Swapping side chains on a nanobody against FeoA

The target is the iron transport protein FeoA from Pseudomonadota: MDMSRTVVPALDLVSLPRRQRATVAAIDWTRLAVPEARRLRELGFDEGVAVEVLHRASLGSGPIACRIGRMTVALRRAVAGAVHVAPATAE

The starting design is a 125-residue nanobody: QVQLQESGGGLVQPGGSLRLSCAASGLTFSIESMGWFRQAPGKEREFVAMIDWSDGSADYADSVKGRFTISRDNGKNTVYLQMDSLKPEDTAVYYCAAIIDIDDQLELLFGYLSWGQGTQVTVSS

The predicted pose of the binder on its target:
């Protein structure tokens, strides 16, 4: 096990398994245009907020339906890929 | 603009069945997924089921799995929810939801989530 550098898993909303509870760990704002970043903030994506993937439309191209806090939203995968998550403790 | 019209709600006894329908209409649009959410009095809107429009794969909330079945008719732009073994806990307004691809630059980045007006389902003895 490498002790000199901690590897932080880069789990994002695209890769989060359906119905697995997680929290927003970080958002890579550098991957987002200004309107995308503003919209993501308006939807409540912020560090520490609870998130869960509800449904993925077709593999590869479709948007992801997710719960964020108390809201339900749909994100394109390019935007969802900028949202990094920390999964909840495994059951 | 896309309109979603639900139908099929009503009053039913515990153990009974209902079938909800939701038809999408409007100008040029492409459906990515459709599904159902519900909101009981004093509670937050919660996910029930959603179906992928292209391959028909479905996701269900744990509370309805095995009792509810979602299906679609692509030719009619219609999603259905067959609700069997209904319980008083299923009492809620059921909302149709659709993820629609509209030719709008911002919506191409975020997907467009559209909602119906809701249909009441009441399960009472």
């Amino acid at each position: 096990m490498d002790m000199s550098r901690t590897v932080v898993p880069a789990l994002d909303l695209v890769s989060l398994p359906r119905r697995q509870r997680a929290t927003v760990a970080a958002i890579d704002w550098t991957r987002l245009a200004v309107p995308e970043a503003r919209r993501l903030r308006e939807l409540g994506f912020d560090e520490g907020v609870a998130v869960e993937v509800l449904h993925r439309a077709s593999l590869g191209s479709g948007p992801i339906a997710c719960r964020i806090g108390r809201m339900t939203v749909a994100l394109r995968r390019a935007v969802a890929g900028a949202v990094h998550v920390a999964p909840a403790t495994a059951e | 603009q896309v309109q979603l019209q639900e139908s099929g709600g009503g009053l039913v006894q515990p153990g009974g069945s209902l079938r909800l329908s939701c038809a999408a209409s409007g100008l040029t649009f492409s459906i990515e997924s459709m599904g159902w959410f519900r909101q009981a009095p004093g509670k937050e809107r919660e996910f029930v089921a959603m179906i992928d429009w292209s391959d028909g794969s479905a996701d269900y909330a744990d509370s309805v799995k095995g009792r509810f079945t979602i299906s679609r008719d692509n030719g009619k732009n219609t999603v259905y929810l067959q609700m069997d073994s209904l319980k008083p806990e299923d009492t809620a307004v059921y909302y149709c939801a659709a993820i629609i691809d509209i030719d709008d630059q911002l919506e191409l980045l975020f997907g467009y989530l559209s909602w119906g007006q809701g249909t009441q389902v009441t399960v009472s003895s």

All structures and outcomes here are computed, and none has been measured. Numbering runs sequentially along each chain, without an antibody scheme, and every swap is on the nanobody.

The nanobody's CDR3 lies across a target helix (Glu36, Arg39) and strand (Thr72 to Leu75). CDR2 meets the target's His55 to Ser58, and framework phenylalanines rest on its Leu54. Acidic side chains pair with the target's Arg18, Arg19, Arg70 and Arg76. This design is the first running best, and swaps carry forward only when they improve on the running best.

1. Problem: Glu32 in CDR1 touches target Pro63 and pairs with Arg76, while Ser33 grazes target His55 and Ala57. Can p.Glu32Val + p.Ser33Arg out-bind the running best? Solution: No, it is predicted to fall short, with no reliable pose. Trading an acid for added positive charge may suit this arginine-rich surface poorly.

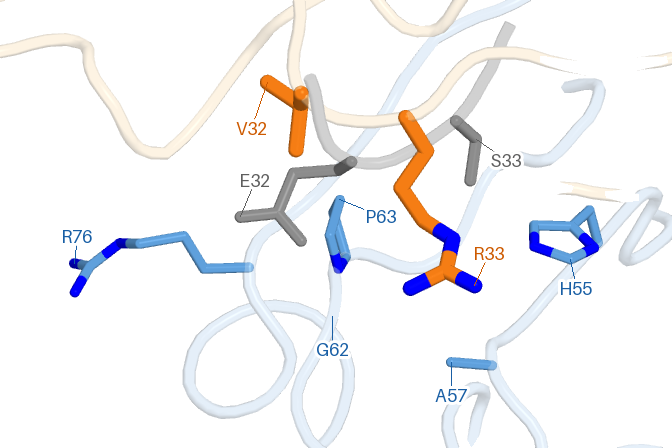
p.Glu32Val + p.Ser33Arg near target His55, Pro63 and Arg76, with old side chains gray, new ones orange and target residues blue. Each close-up shows one of several predicted models, with close polar atoms joined by dashes; the text goes by what most predictions agree on, which may be fewer bonds.

2. Problem: In CDR3, Ile99 rests on target Pro63 and Ala74, and Gly111 skims target Ala74 and Arg76. Can I order p.Ile99Tyr + p.Gly111Tyr without worrying about losing binding? Solution: No, predicted binding drops sharply and the placement is uncertain. Two large rings may crowd the same patch.

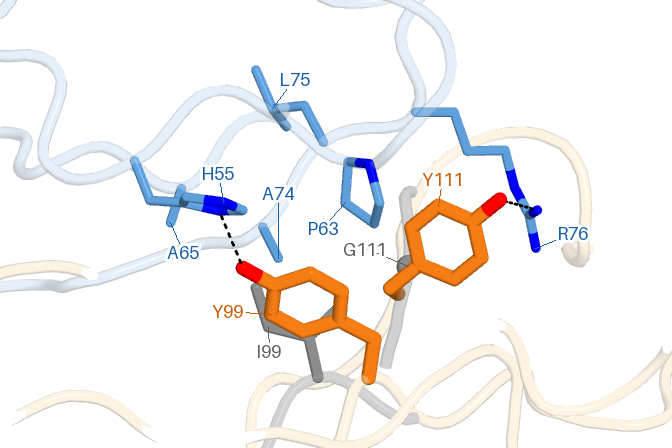
p.Ile99Tyr + p.Gly111Tyr beside target Pro63, Ala74 and Arg76.

3. Problem: Asp101 pairs with target Arg76, Leu109 touches target Glu36, and Phe110 nestles among target Arg39, Leu40, Leu43, Leu75 and Val79. Is p.Asp101Leu + p.Leu109Ala + p.Phe110Leu likely to gain or lose affinity? Solution: It is predicted to lose affinity, and no convincing complex emerges. Removing a charge while shrinking two greasy side chains could cost grip.

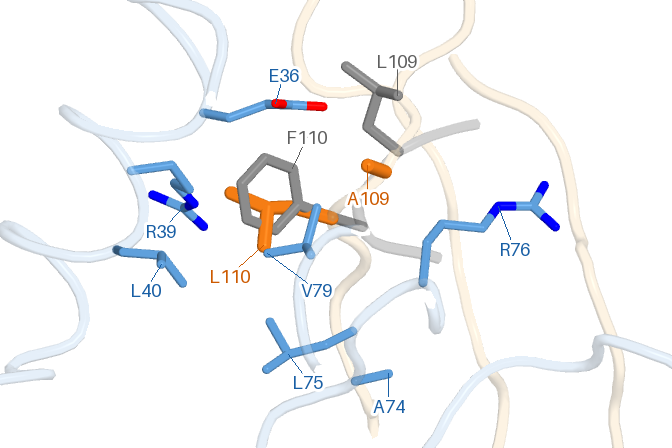
p.Leu109Ala + p.Phe110Leu near target Glu36, Arg39 and Leu75.

4. Problem: Ser33 lies near target His55, Asp101 pairs with target Arg76, and Leu113 covers target Thr72 and Val73. Does p.Ser33Glu + p.Asp101Glu + p.Leu113Ile bring stronger binding? Solution: No, modelled binding weakens greatly. Two swaps are conservative, but without a dependable pose the cause stays unclear.

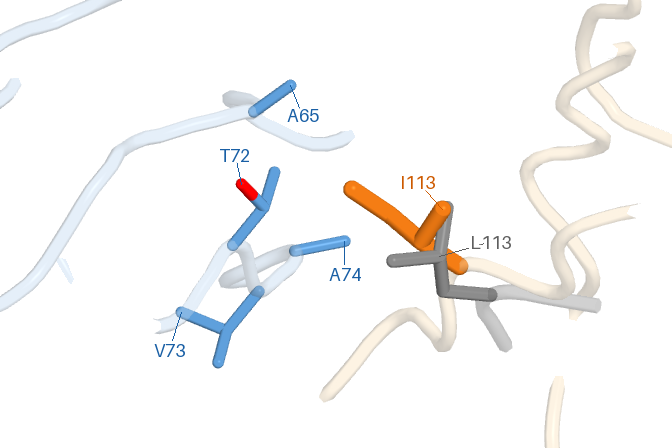
p.Leu113Ile beside target Thr72 and Val73.

5. Problem: Ser54 in CDR2 brushes target Ser58, and Phe110 sits between the target's helix and Leu75. Can p.Ser54Leu + p.Phe110Val out-bind the running best? Solution: No, it falls short in the prediction, which finds no settled pose. Valine may be too short to cover what the ring did.

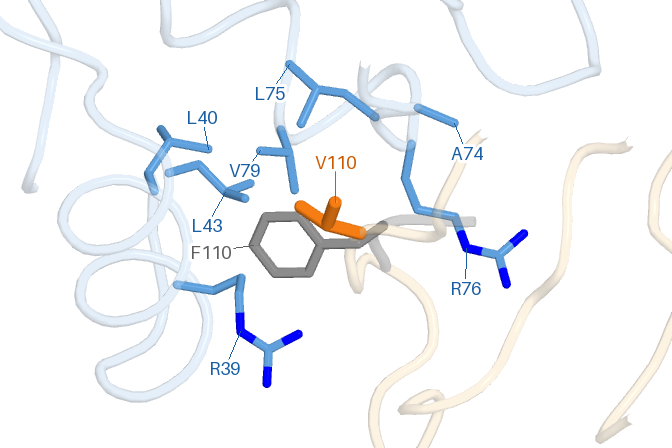
p.Phe110Val among target Arg39, Leu40 and Leu75.

6. Problem: Leu109 touches target Glu36 and bonds backbone to backbone with Arg76, while Gly111 hardly reaches target Ala74. Can I order p.Leu109Asn + p.Gly111Leu without risking binding? Solution: Yes, binding is predicted to improve, and this becomes the running best. Asn109 hydrogen-bonds to target Glu36. Leu111 lies against target Pro63, Ala74, Leu75 and Arg76, and its backbone bonds to Arg39. Filling the space beside glycine and giving an acid a polar partner could both help.

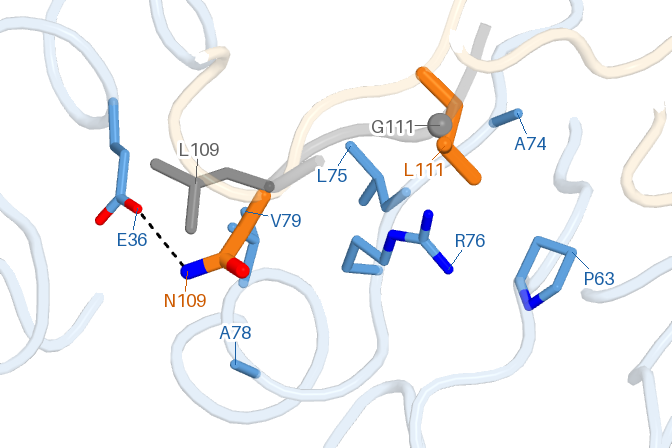
p.Leu109Asn + p.Gly111Leu near target Glu36, Pro63, Ala74 and Arg76.

7. Problem: Asp52 bonds to the backbone of target Ser58, Ile99 rests on target Pro63 and Ala74, and Asn109 bonds to target Glu36. Will p.Asp52Asn + p.Ile99Leu + p.Asn109Ser gain or lose affinity? Solution: A large loss is predicted, with no trustworthy pose. Modest changes at three contact points may add up.

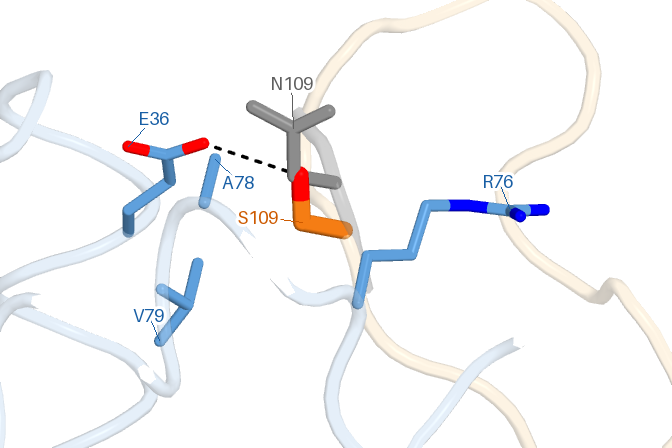
p.Asn109Ser near target Glu36 and Arg76.

8. Problem: Asp101 pairs with target Arg76, and Phe110 leans on target Glu36 and Arg39. Does p.Asp101Tyr + p.Phe110Trp strengthen binding? Solution: No, predicted binding roughly matches the running best, which stays. Tyr101 only grazes Arg76, while Trp110 extends to target Pro35. Wider coverage of the helix, along with shifted framework contacts, may offset the lost salt bridge.

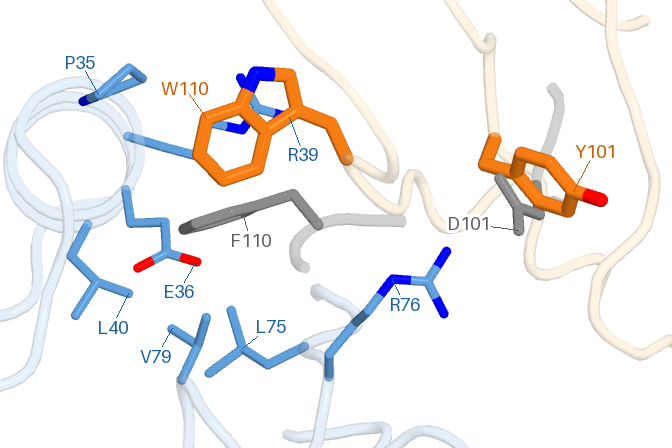
p.Asp101Tyr + p.Phe110Trp near target Pro35, Arg39 and Arg76.

9. Problem: Glu32 pairs with target Arg76, Leu108 touches target Pro35 and Glu36, and Leu111 covers the target patch around Ala74. Can p.Glu32Tyr + p.Leu108Ile + p.Leu111Arg out-bind the running best? Solution: No, it is predicted to fall short. Tyr32 finds target Ala57, Gly62 and Pro63, but Ile108 loses Pro35 and Arg111 scarcely meets Ala74. Lost packing and the disappearance of both salt bridges to Arg76 are plausible causes.

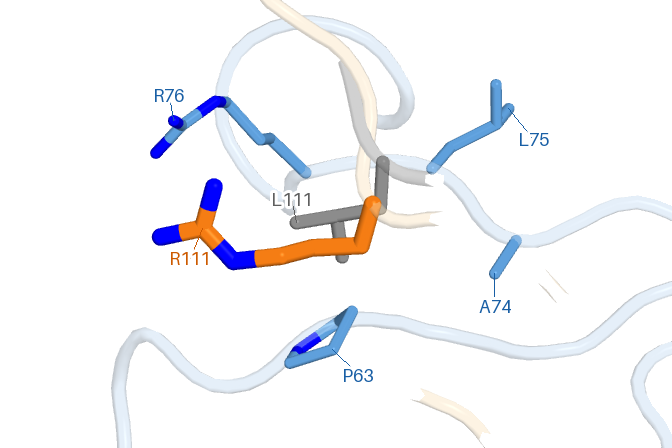
p.Leu111Arg beside target Pro63, Ala74 and Arg76.

10. Problem: Asp59 in CDR2 bonds to target Arg18, His55 and Arg56, Asn109 to target Glu36, and Leu113 touches target Thr72. Can I safely order p.Asp59Glu + p.Asn109Asp + p.Leu113Val? Solution: No, computed binding drops steeply. The pose shifts: Glu59 moves to target Ala57 and Ser58, Asp109 pairs with target Arg76, and Val113 meets target Thr72 to Ala74. These contacts apparently fail to replace the old ones, including framework bonds to target Arg67.

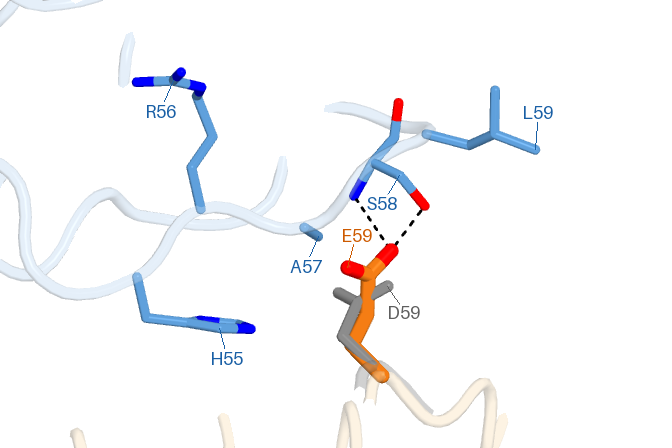
p.Asp59Glu near target His55 to Ser58, with the old binder laid onto the new pose.

11. Problem: Ser57 skims target Ser58, Asp59 bonds to target Arg18 and His55, and Asn109 to target Glu36. Should p.Ser57Asn + p.Asp59Pro + p.Asn109Gly gain or lose affinity? Solution: It is expected to lose heavily, and its position is unresolved. Proline and glycine cannot make those side-chain bonds and may also disturb the backbone.

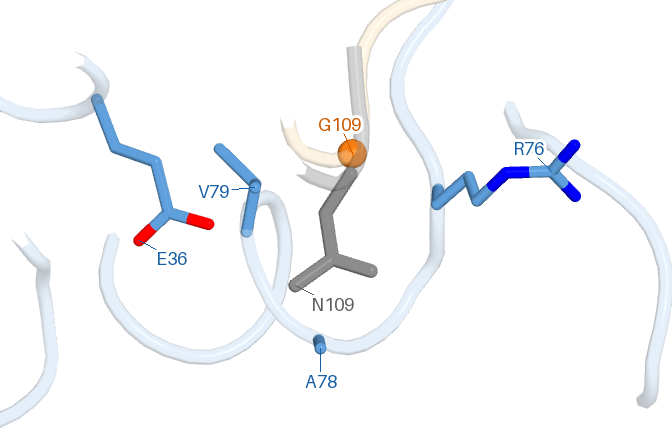
p.Asn109Gly near target Glu36 and Arg76.

12. Problem: Gln105 and Leu106 in CDR3 have no lasting target contact, and Leu113 touches target Thr72. Does p.Gln105Asp + p.Leu106Gly + p.Leu113Phe bring stronger binding? Solution: Yes, stronger binding is predicted, making this the running best. Phe113 spans target Ala65, Thr72 and Val73, and the pose shifts, with framework Glu46 pairing with target Arg19. The ring plausibly covers the strand better, though Asp105 and Gly106, still out of contact, could help by reshaping the loop.

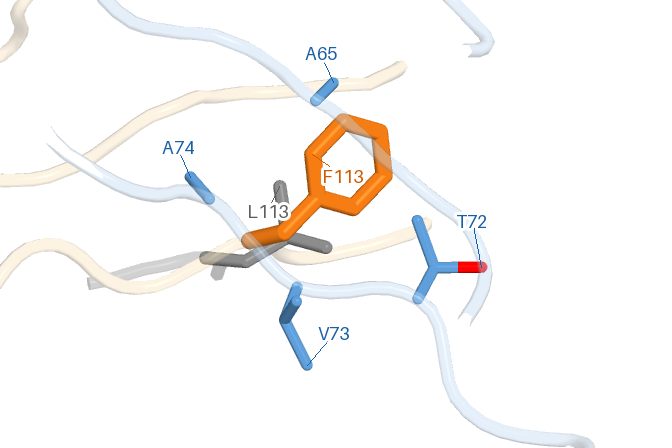
p.Leu113Phe beside target Ala65, Thr72 and Val73.

13. Problem: Asp55 has no regular target partner, and Asp59 now bonds to target His55 and Ser58. Can p.Asp55Ile + p.Asp59Arg out-bind the running best? Solution: No, the model has it falling short. Ile55 reaches target Leu59, and Arg59 bonds to the backbone of target Arg56 but loses the aspartate's hydrogen bonds. Added positive charge may also be unwelcome here.

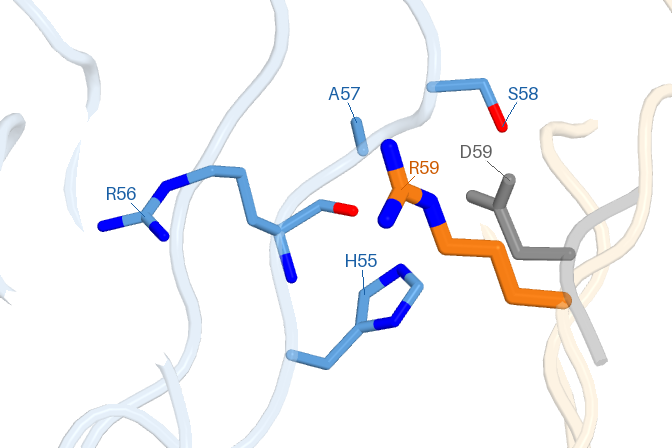
p.Asp59Arg near target His55, Arg56 and Ser58.

14. Problem: Ser33 and Asp55 lack steady target contacts, while Tyr112 lies against target Arg39. Can I order p.Ser33Glu + p.Asp55Gly + p.Tyr112Asp without losing binding? Solution: No, binding is expected to drop. Glu33 bonds to target His55 and Gly55 stays clear, but Asp112 only brushes Arg39. That lost packing, and Asp59 releasing target Ser58, may outweigh the new bonds.

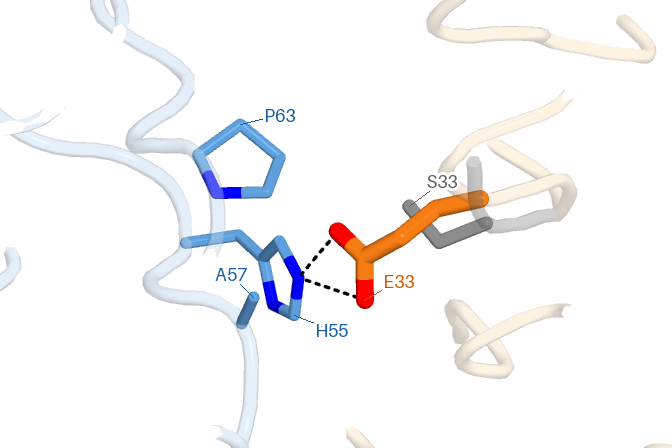
p.Ser33Glu near target His55, Ala57 and Pro63.

15. Problem: Ser54 holds no target contact, Leu108 touches target Pro35, and Phe113 covers target Ala65, Thr72 and Val73. Is p.Ser54Arg + p.Leu108Ile + p.Phe113Leu likely to gain or lose affinity? Solution: The prediction is a loss. Arg54 finds no partner and Ile108 adds target Glu36, while Leu113 no longer reaches Ala65. This fits a preference for the ring, without isolating it.

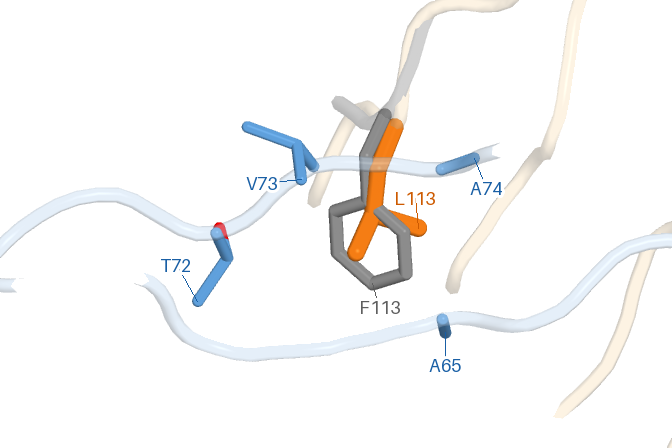
p.Phe113Leu beside target Ala65, Thr72 and Val73.

16. Problem: Met50 rests on target His55, Asp59 bonds to target His55 and Ser58, and Asn109's backbone bonds to target Arg76. Does p.Met50Gln + p.Asp59Val + p.Asn109Glu strengthen binding? Solution: No, predicted binding weakens severely, leaving no credible pose. Changing both partners of His55 may undo the hold of CDR2.

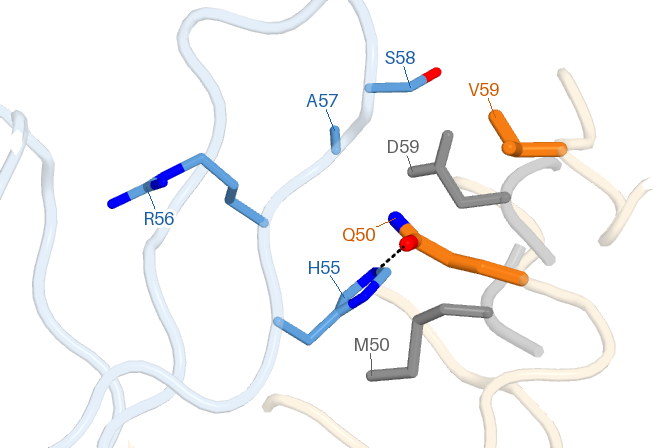
p.Met50Gln + p.Asp59Val near target His55 and Ser58.

17. Problem: Phe110 lies on target Pro35, Glu36 and Arg39, and Tyr112 also touches Arg39. Can p.Phe110Arg + p.Tyr112Asp out-bind the running best? Solution: No, it is computed to fall short. Neither new side chain keeps a stable contact, suggesting that the rings help hold CDR3 against the helix.

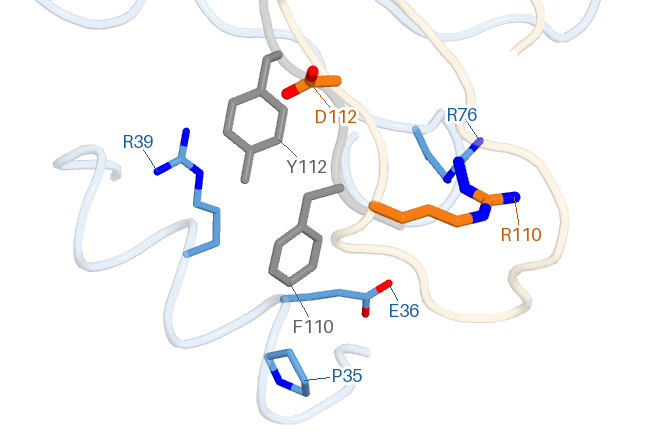
p.Phe110Arg + p.Tyr112Asp near target Pro35, Glu36 and Arg39.

18. Problem: Ser33 is without a steady partner, while Phe110 and Tyr112 both touch target Arg39. Can I order p.Ser33Glu + p.Phe110Arg + p.Tyr112Asp without worrying about binding? Solution: Yes, predicted binding holds about steady, so the running best stays. Glu33 bonds to target His55, Asp112 pairs with Arg39, and Arg110 sits against Arg39 despite their like charges. Only Glu33 separates this from trial 17, so it appears to compensate in this setting.

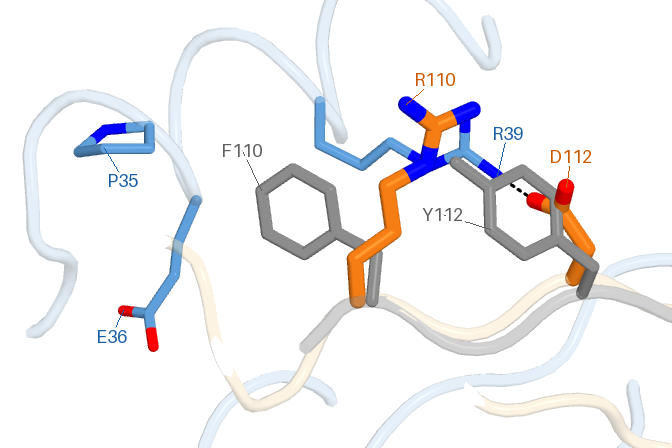
p.Phe110Arg + p.Tyr112Asp beside target Pro35, Glu36 and Arg39.

The overall best comes from trial 12 and carries p.Gln105Asp + p.Leu106Gly + p.Leu109Asn + p.Gly111Leu + p.Leu113Phe. It is predicted to bind far better than the start, with moderate confidence in its interface.

Its sequence is: QVQLQESGGGLVQPGGSLRLSCAASGLTFSIESMGWFRQAPGKEREFVAMIDWSDGSADYADSVKGRFTISRDNGKNTVYLQMDSLKPEDTAVYYCAAIIDIDDDGELNFLYFSWGQGTQVTVSS

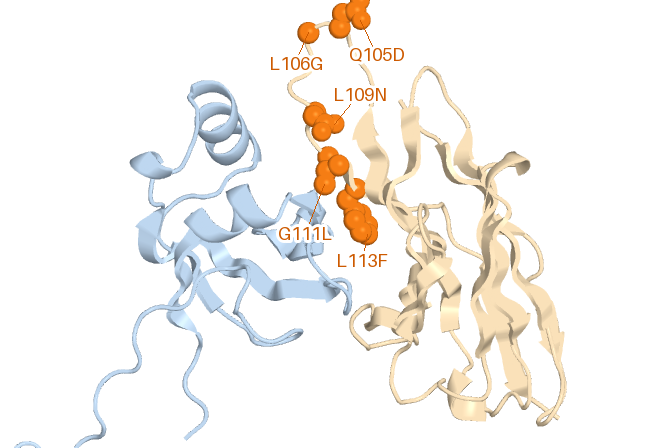
The final complex, with the target pale blue, the nanobody pale orange and side chains that differ from the start as orange spheres.

What does FeoA want? The predictions favor hydrophobic coverage from the nanobody's CDR3: Ile99 and Leu111 over target Pro63 and Ala74, and Phe113 across target Ala65, Thr72 and Val73. They favor rings at nanobody positions 110 and 112 against the helix around target Arg39, although a charged pair ties when Glu33 accompanies it.

Around that core, they favor the nanobody's Asn109 and Asp101 near target Arg76, its Met50 on target His55, and its short, acidic Asp59 bonding to target His55 and Ser58. Every variant replacing Asp59 or Asn109 fares worse.

The predictions discourage smaller aliphatic side chains at nanobody positions 110 and 113, tyrosines at 99 and 111 together, and added arginines, which never feature in an improvement. Since the swaps come in groups, these preferences are inferences about combinations more than verdicts on single residues.